# Swapping side chains on a minibinder for a Pseudomonas DUF551 protein

The target is a DUF551 domain-containing protein from Pseudomonas.

Target sequence: MSFWQSIATAPKDGTEIILRRGDRVTSGAWIVWSNSESEFTSTGVYLGMVEYDSGTSWSSWDGGFTDEEPPTHWQPLPKAHAD

Starting minibinder: PKRLISRIHNKFQNFTPAIEEEVRNLVRELIRLIGDEGMTRAILQDKINMAPAFKQEAIRDLVEEVLAE

Modelled complex:
């Protein structure tokens, strides 16, 4: 409980962390999202994709945060594999 | 095939355990639509690479399970 920090100090480099808003707690990260268009030849052969839009946002494992209800606090991810 | 691929892209980017079965069905649909395993793998790999890094392993595991069916 004493480990919660304001989201203003959270890393925005893609590092997975614990995100919180009220009772909602889940892992997530600051990510770059993008939209793309898939390209094909006239005969249906895949050529790859062309990115046409991108941005950044908090992304969470459970999908529980939005731009209107973002995370408010964070803490470092606990060591997930403690053998 | 662009519309299905766009749906897969969106579901990979917003992947959660709650939508896992829907995502499996979309991947199955793509396999049927494309037919060629090599092309299918290339398309899916591109969309995995665009997904959030912390989600990519789970999505890759799902894709490989469907491809093994």
């Amino acid at each position: 409980m004493s480990f919660w920090q304001s989201i203003a100090t959270a890393p925005k480099d893609g590092t997975e962390i614990i995100l919180r808003r009220g009772d909602r707690v889940t892992s997530g990260a600051w990510i770059v999202w993008s939209n793309s268009e898939s390209e094909f030849t006239s005969t249906g052969v895949y050529l790859g994709m062309v990115e046409y839009d991108s941005g950044t946002s908090w992304s969470s494992w459970d999908g529980g945060f939005t731009d209107e209800e973002p995370p408010t606090h964070w803490q470092p991810l606990p060591k997930a594999h403690a053998d | 095939p662009k519309r299905l691929i766009s749906r897969i892209h969106n579901k990979f980017q917003n992947f959660t355990p709650a939508i896992e079965e829907e995502v499996r069905n979309l991947v199955r649909e793509l396999i049927r639509l494309i037919g060629d395993e090599g092309m299918t793998r290339a398309i899916l790999q591109d969309k995995i690479n665009m997904a959030p890094a912390f989600k990519q392993e789970a999505i890759r595991d799902l894709v490989e399970e469907v491809l093994a069916e």

All structures and binding outcomes here are computational predictions, and none has been measured.

## 1. P17->T, D46->L and F54->L

The starting design is our first reference. Its P17 touches target W61, its D46 hydrogen-bonds to target Y46 and touches M49, and its F54 nestles among target E16, G28, A29, I31, S59, S60 and W61. Are these swaps an upgrade?

Prediction: No, they are a large downgrade. The mutant has no reliable bound pose, so the cause is uncertain, though losing a well-surrounded ring and a hydrogen bond could both hurt.

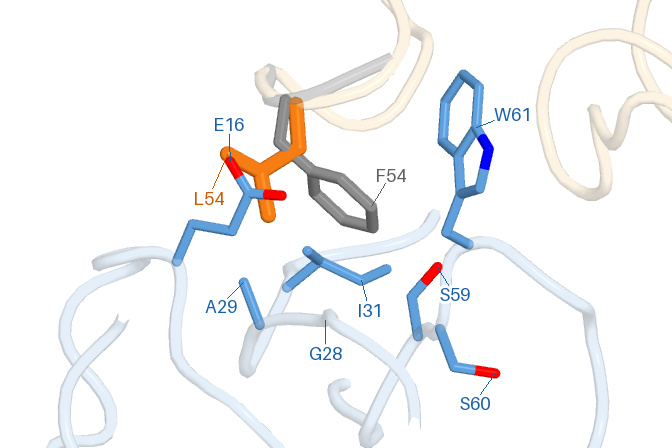
Binder F54->L on the reference pose near target I31 and W61, with the old side chain gray, the new one orange and target residues blue. The close-ups each come from a single predicted structure, whose polar contacts are dashed; only those that persist from model to model count as bonds in the text.

## 2. K2->Y, I43->M and P52->I

Binder K2 forms a salt bridge with target E37 and touches F40. Binder I43 meets target F40 and Y46, and binder P52 rests on target I31. Does this mutant gain or lose affinity?

Prediction: It loses a great deal, and its position on the target is unclear. Removing the charge pair or loosening the proline's loop might contribute.

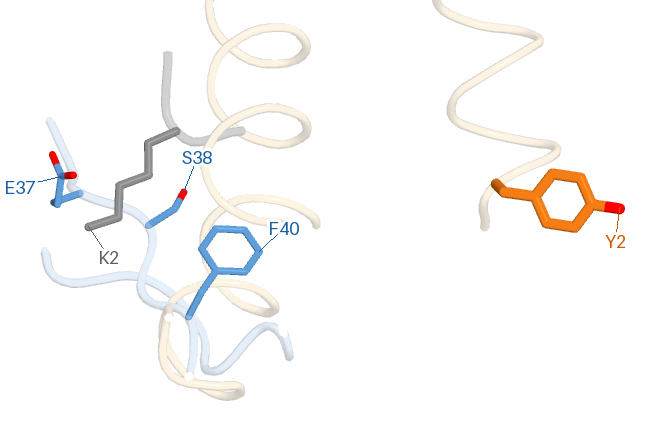
Binder K2->Y on the reference pose, with target E37, S38 and F40.

## 3. M39->Q and M50->Q

On the binder's third helix, M39 lies against target V45 and Y46, and M50 against target S34, S36 and M49. How would binding shift with glutamine at both?

Prediction: It would probably strengthen, making this the new reference. Q39 still touches target V45 and hydrogen-bonds to the Y46 backbone. Q50 still touches target M49 and hydrogen-bonds to S34 and S36. Glutamine seems to offer methionine's reach with a tip that suits these polar groups, though either swap could be responsible.

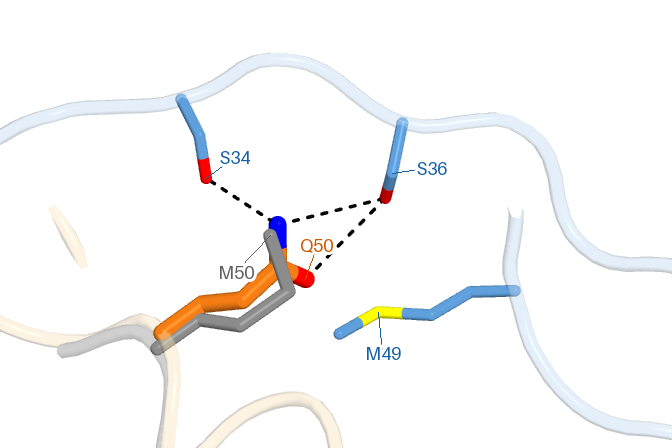
Binder M50->Q with target S34, S36 and M49.

## 4. F54->M

Binder F54, on the fourth helix, covers the target patch that includes A29, I31 and W61. What does methionine here do to affinity?

Prediction: It lowers it. M54 reaches target E16, G28, S59 and S60 but loses A29, I31 and W61. A slim, flexible chain apparently cannot cover as much as the flat ring.

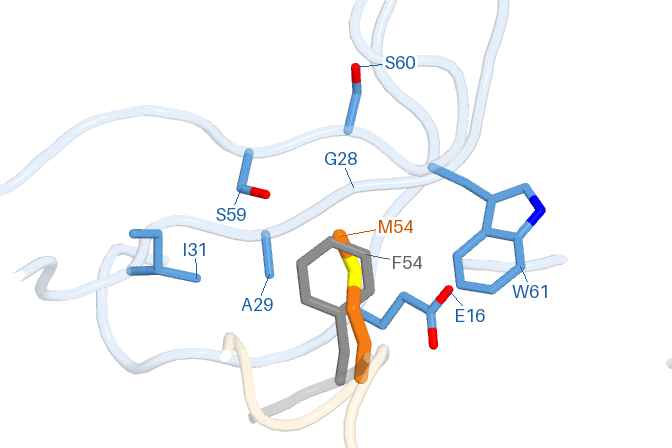
Binder F54->M with target E16, A29, I31 and W61.

## 5. Q50->F and P52->I

Binder Q50 hydrogen-bonds to target S34 and S36, while P52, in the following loop, touches target I31. Is this more hydrophobic pair an upgrade?

Prediction: No, it is a steep downgrade, with no dependable pose. Phenylalanine cannot make glutamine's hydrogen bonds and may crowd the serines, but the lost proline is also a suspect.

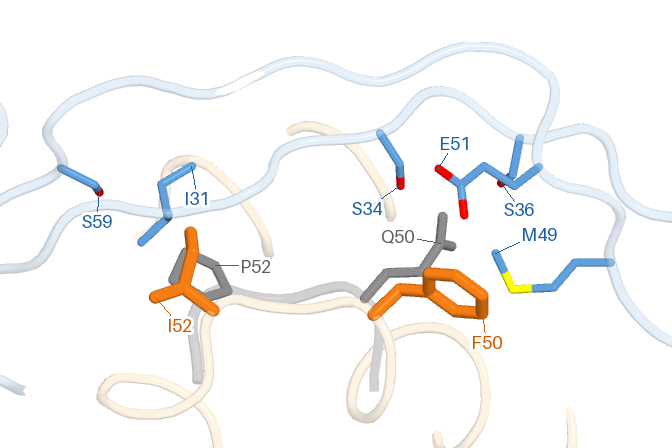
Binder Q50->F and P52->I with target I31, S34, S36 and M49.

## 6. I5->V, A42->S and F54->L

Binder I5 touches target S38 and F40, A42 touches target Y46, and F54 fills the patch beside target W61. Is affinity gained or lost?

Prediction: It is lost. V5 only grazes its partners, while S42 stays against target Y46. L54 retains just target E16, G28 and W61, although binder P52 picks up target S59. Thinner packing from the smaller side chains is a likely cause.

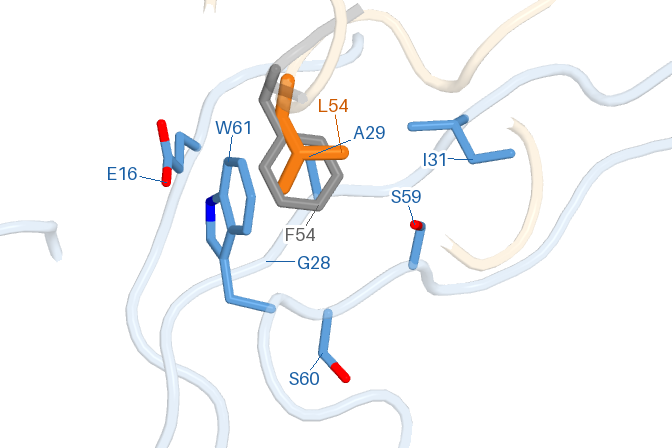
Binder F54->L with target E16, G28, I31 and W61.

## 7. E20->D, A42->Q and E69->Q

Binder A42 sits against target Y46, whereas binder E20 and E69 have no consistent contact with the target. How would these swaps shift binding?

Prediction: It would probably strengthen, and all three join the reference. Q42 still touches target Y46, and D20 and Q69 remain off the interface. Glutamine may cover more of the tyrosine ring, but the contacts do not explain the gain.

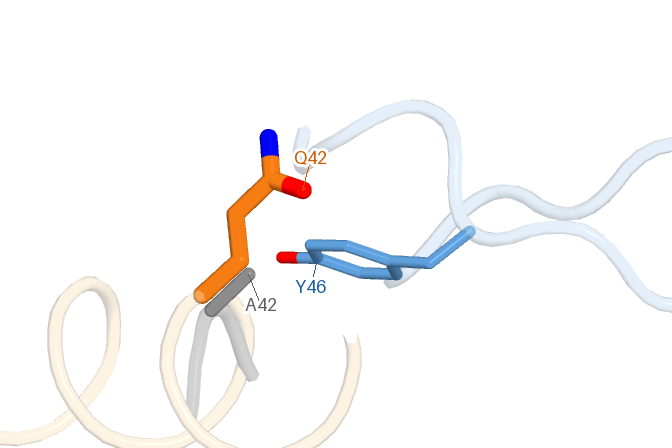
Binder A42->Q with target Y46.

## 8. F54->Q

Binder F54 spreads its ring across target G28, A29, I31, W61 and their neighbors. What does a polar amide here do to affinity?

Prediction: It lowers it sharply. Q54 hydrogen-bonds to the backbone of target S59 but gives up the ring's packing, and binder P17 replaces T16 against target W61. The new bond seems poor payment for so much buried surface.

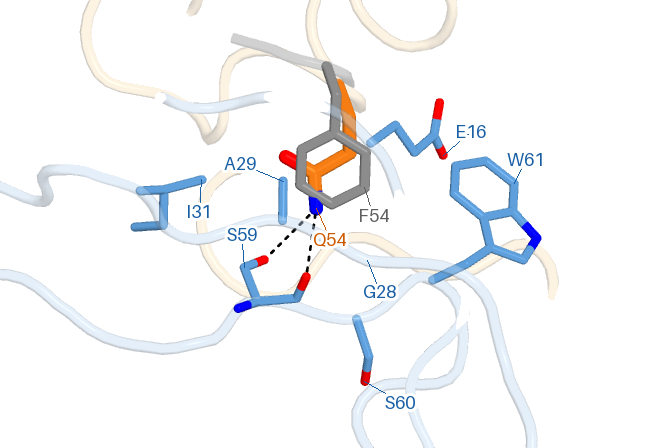
Binder F54->Q with target I31, S59, S60 and W61.

## 9. I5->L and I43->S

Both binder isoleucines touch target F40, with I5 also meeting target S38 and I43 meeting target Y46. Is this mutant an upgrade?

Prediction: No, it is a downgrade. L5 keeps the same partners, but S43 loses target F40. Binder K47 gains a hydrogen bond to target S38. Reduced hydrophobic bulk at 43 is a plausible cause, though leucine's different shape may matter too.

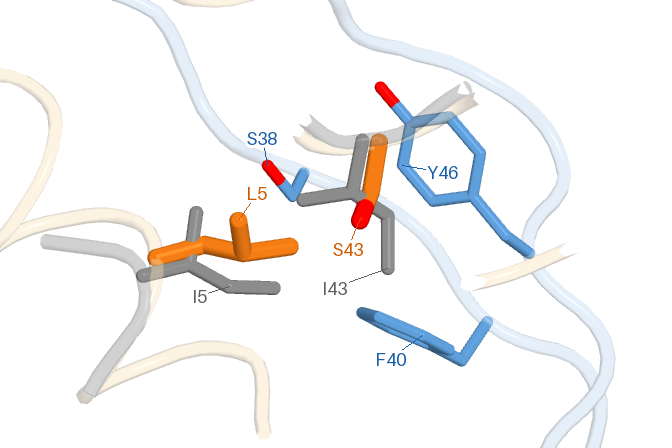
Binder I5->L and I43->S with target S38, F40 and Y46.

## 10. I5->F, Q42->L and K55->V

Binder I5 touches target S38 and F40, and Q42 touches target Y46. Binder K55 lies along target W61 and hydrogen-bonds to the S60 backbone. Does the mutant gain or lose affinity?

Prediction: It loses heavily. The new side chains keep those packing partners, but the S60 bond disappears. Binder P1 and K2 leave target F40, and F15 leaves target W61. New contacts from binder H9 to target M49, and Q13 to target W33 and S34, suggest that the first helix shifts, perhaps to fit F5.

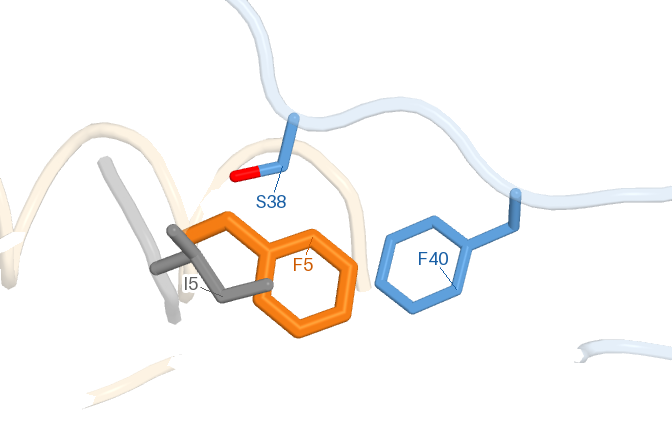
Binder I5->F with target S38 and F40.

## 11. K2->L, I5->F and F54->L

Binder K2 pairs with target E37 and, like I5, touches target F40. Binder F54 occupies the patch by target W61. How would binding respond?

Prediction: It would likely weaken greatly, and no trustworthy pose emerges. Disturbing the F40 and W61 patches together may leave too little to hold the binder in place.

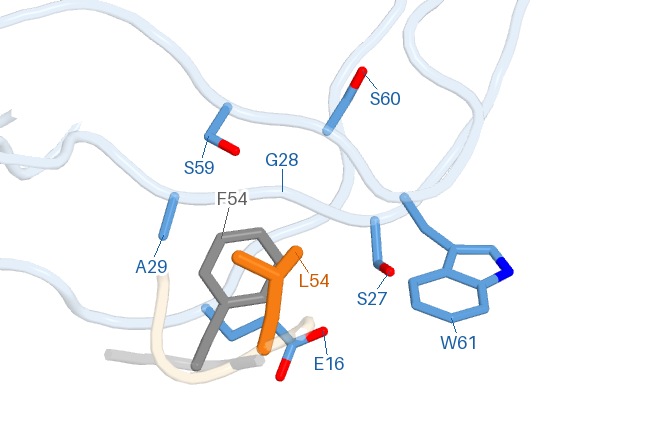
Binder F54->L with target E16, G28, S59 and W61.

## 12. Q42->M, I43->V and D46->P

Binder Q42, I43 and D46 cluster around target Y46, with D46 hydrogen-bonding to it. What does replacing them do to affinity?

Prediction: It lowers it drastically, leaving the pose unresolved. Proline cannot make that bond, and it tends to break helices because it lacks a backbone NH. That makes it the leading suspect, although it is not tested alone.

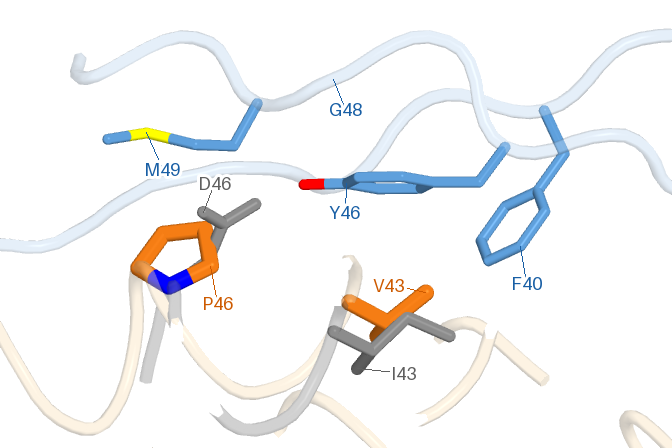
Binder D46->P and I43->V with target F40, Y46 and M49.

## 13. P52->F and F54->W

Binder P52 and F54 both touch target I31, and F54 extends to target W61. Are bigger aromatic side chains an upgrade?

Prediction: No, they are a major downgrade, and the binder cannot be placed with confidence. The patch may lack room for both, or the loop may need its proline.

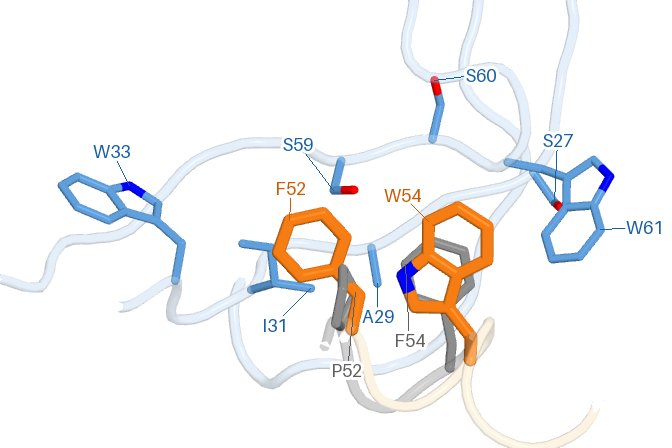
Binder F54->W and P52->F with target I31, W33 and W61.

## 14. I5->V, T16->S and Q39->M

Binder I5 touches target S38 and F40, and T16 touches target W61 and D62. Binder Q39 meets target V45 and hydrogen-bonds to the Y46 backbone. Does affinity rise or fall?

Prediction: Neither. It is about the same, so the reference stays. V5 only brushes its partners and S16 only brushes target W61, while M39 trades the hydrogen bond for packing against target Y46. These positions may be tolerant, or gains and losses may cancel.

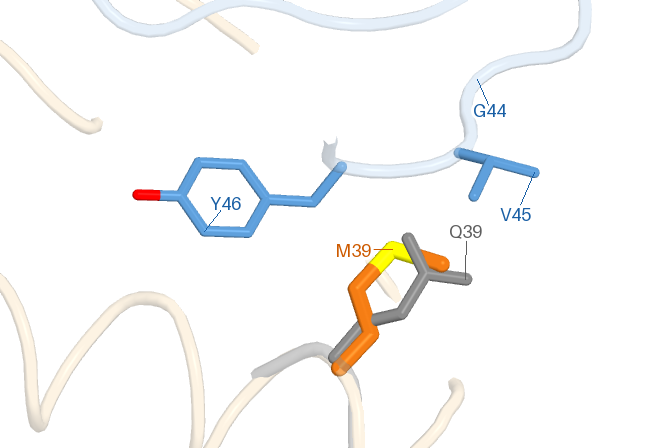
Binder Q39->M with target G44, V45 and Y46.

## 15. H9->F and F15->K

Binder H9 hydrogen-bonds to the backbone of target S34, and F15 leans on target W61. How would binding shift with these swaps?

Prediction: It would likely become far weaker. F9 hardly meets target S34, and K15 forms a salt bridge with target D67 instead of touching W61. Binder A58 gains target W61, while T16 loses target D62. The charge pair apparently cannot replace the lost hydrogen bond and aromatic contact.

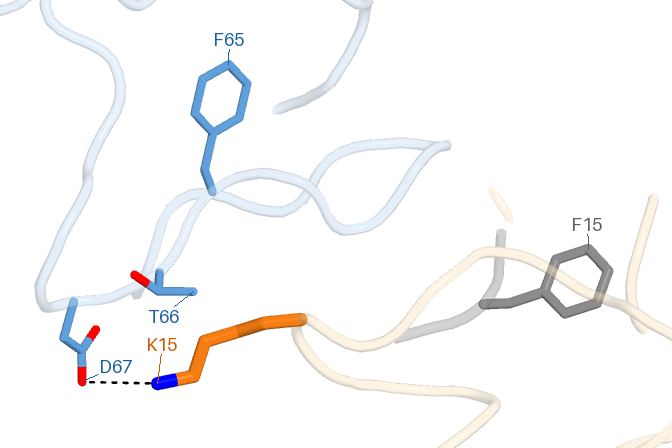
Binder F15->K with target F65, T66 and D67, the old binder overlaid on the new pose.

## 16. P1->L, Q42->R and P52->D

Binder P1, Q42 and P52 touch target F40, Y46 and I31, respectively. What do these swaps do to affinity?

Prediction: They lower it greatly. Yet those contacts survive, R42 hydrogen-bonds to the target Y46 backbone, D52 bonds to target S59, and binder Q39 adds packing against target Y46. The contacts do not explain the loss. Burying charge or loosening the loop could carry a hidden cost.

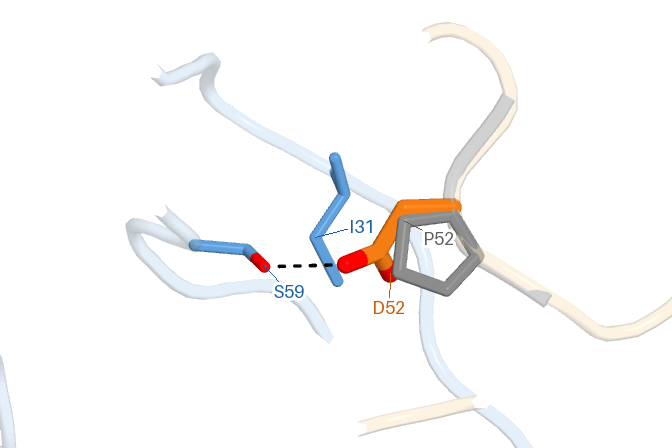
Binder P52->D with target I31 and S59.

## 17. K55->F

Binder K55 rests on target W61 and hydrogen-bonds to the S60 backbone. Is phenylalanine an upgrade here?

Prediction: No, it is a severe downgrade, with no convincing pose. The site seems to favor lysine's slender chain and hydrogen-bonding tip, features that the valine in mutant 10 also lacks.

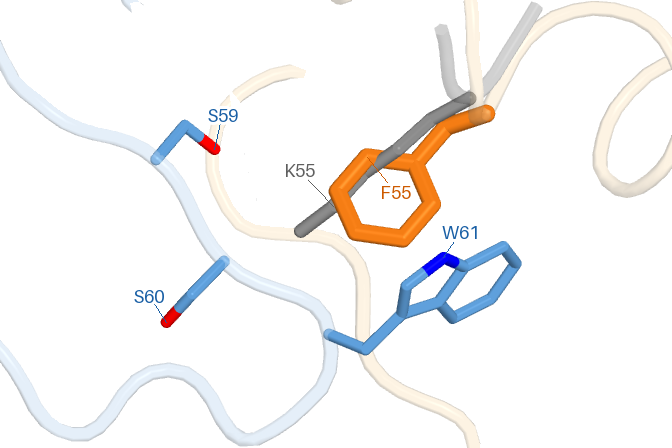
Binder K55->F with target S59, S60 and W61.

## 18. K47->L

Binder K47, on the third helix, hydrogen-bonds to target S36. Does the leucine mutant gain or lose affinity?

Prediction: It gains affinity and becomes the reference. L47 gives up the bond and settles against target M49. Binder I5 also reaches M49, and Q13 meets target W33. Meanwhile binder Q39, I43 and D46 lose touch with target V45, F40 and M49, respectively. Hydrophobic cover for the methionine may be worth more than a bond that draws lysine's charge out of water.

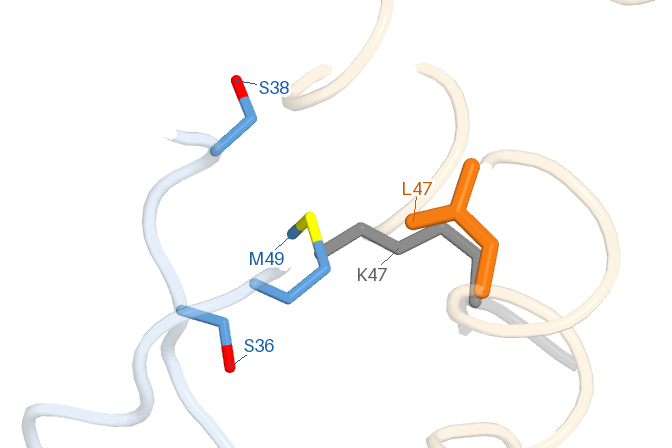
Binder K47->L with target S36, S38 and M49.

## 19. Q39->F, D46->I and L47->Q

Binder Q39 and D46 both hydrogen-bond to target Y46, and L47 lies against target M49. How would binding shift with their polarities reversed?

Prediction: It would likely weaken dramatically, and the pose is uncertain. The mutant removes hydrogen-bonding groups near Y46 and hydrophobic cover near M49, and either loss could contribute.

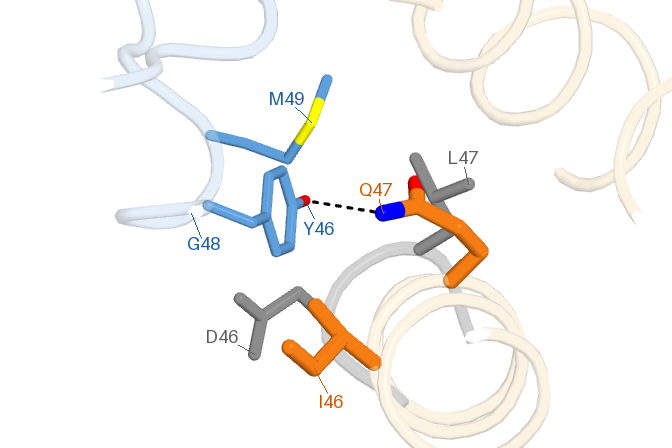
Binder D46->I and L47->Q with target Y46, G48 and M49.

## What this target wants from a binder

The best design is mutant 18, which carries E20->D, M39->Q, A42->Q, K47->L, M50->Q and E69->Q. Its interface is modelled with confidence, and it is predicted to bind far better than the start.

Final sequence: PKRLISRIHNKFQNFTPAIDEEVRNLVRELIRLIGDEGQTRQILQDLINQAPAFKQEAIRDLVEEVLAQ

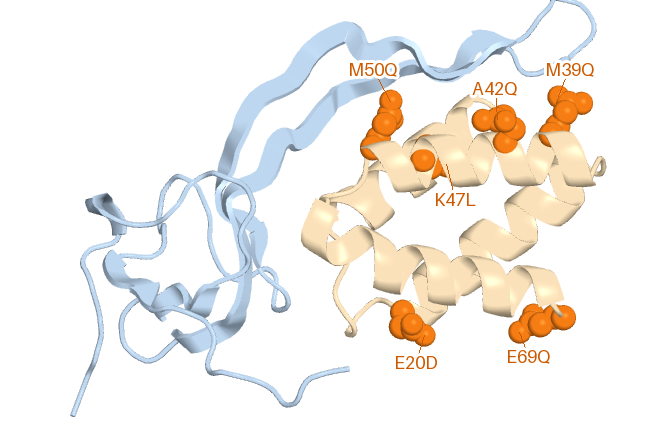
The final complex, with the target pale blue, the binder pale orange and side chains that differ from the start as orange spheres.

Around target I31 and W61, the predictions favor phenylalanine at binder position 54 for broad packing, and lysine at 55 to reach the target S60 backbone. Single swaps support both. They also favor keeping binder F15 and P52, though that evidence comes from combined swaps.

Beside target M49, they favor hydrophobic leucine over lysine at binder position 47, the only gain traced to a single swap. The nearby target S34 and S36 appear to suit hydrogen-bonding partners, supplied by binder H9 and Q50.

At target Y46, the favored arrangement combines hydrogen bonds from binder D46 and Q39 with packing from Q42 and I43, although position 39 may also accept methionine. Target F40 seems best served by a medium-sized aliphatic residue such as binder I5.

The predictions argue against shrinking binder position 54 or making it polar, and against replacing K55 with a hydrophobic residue. More tentatively, they disfavor proline within the third helix, bulky rings at binder positions 5, 50 and 52, and trading established packing for a new charge pair.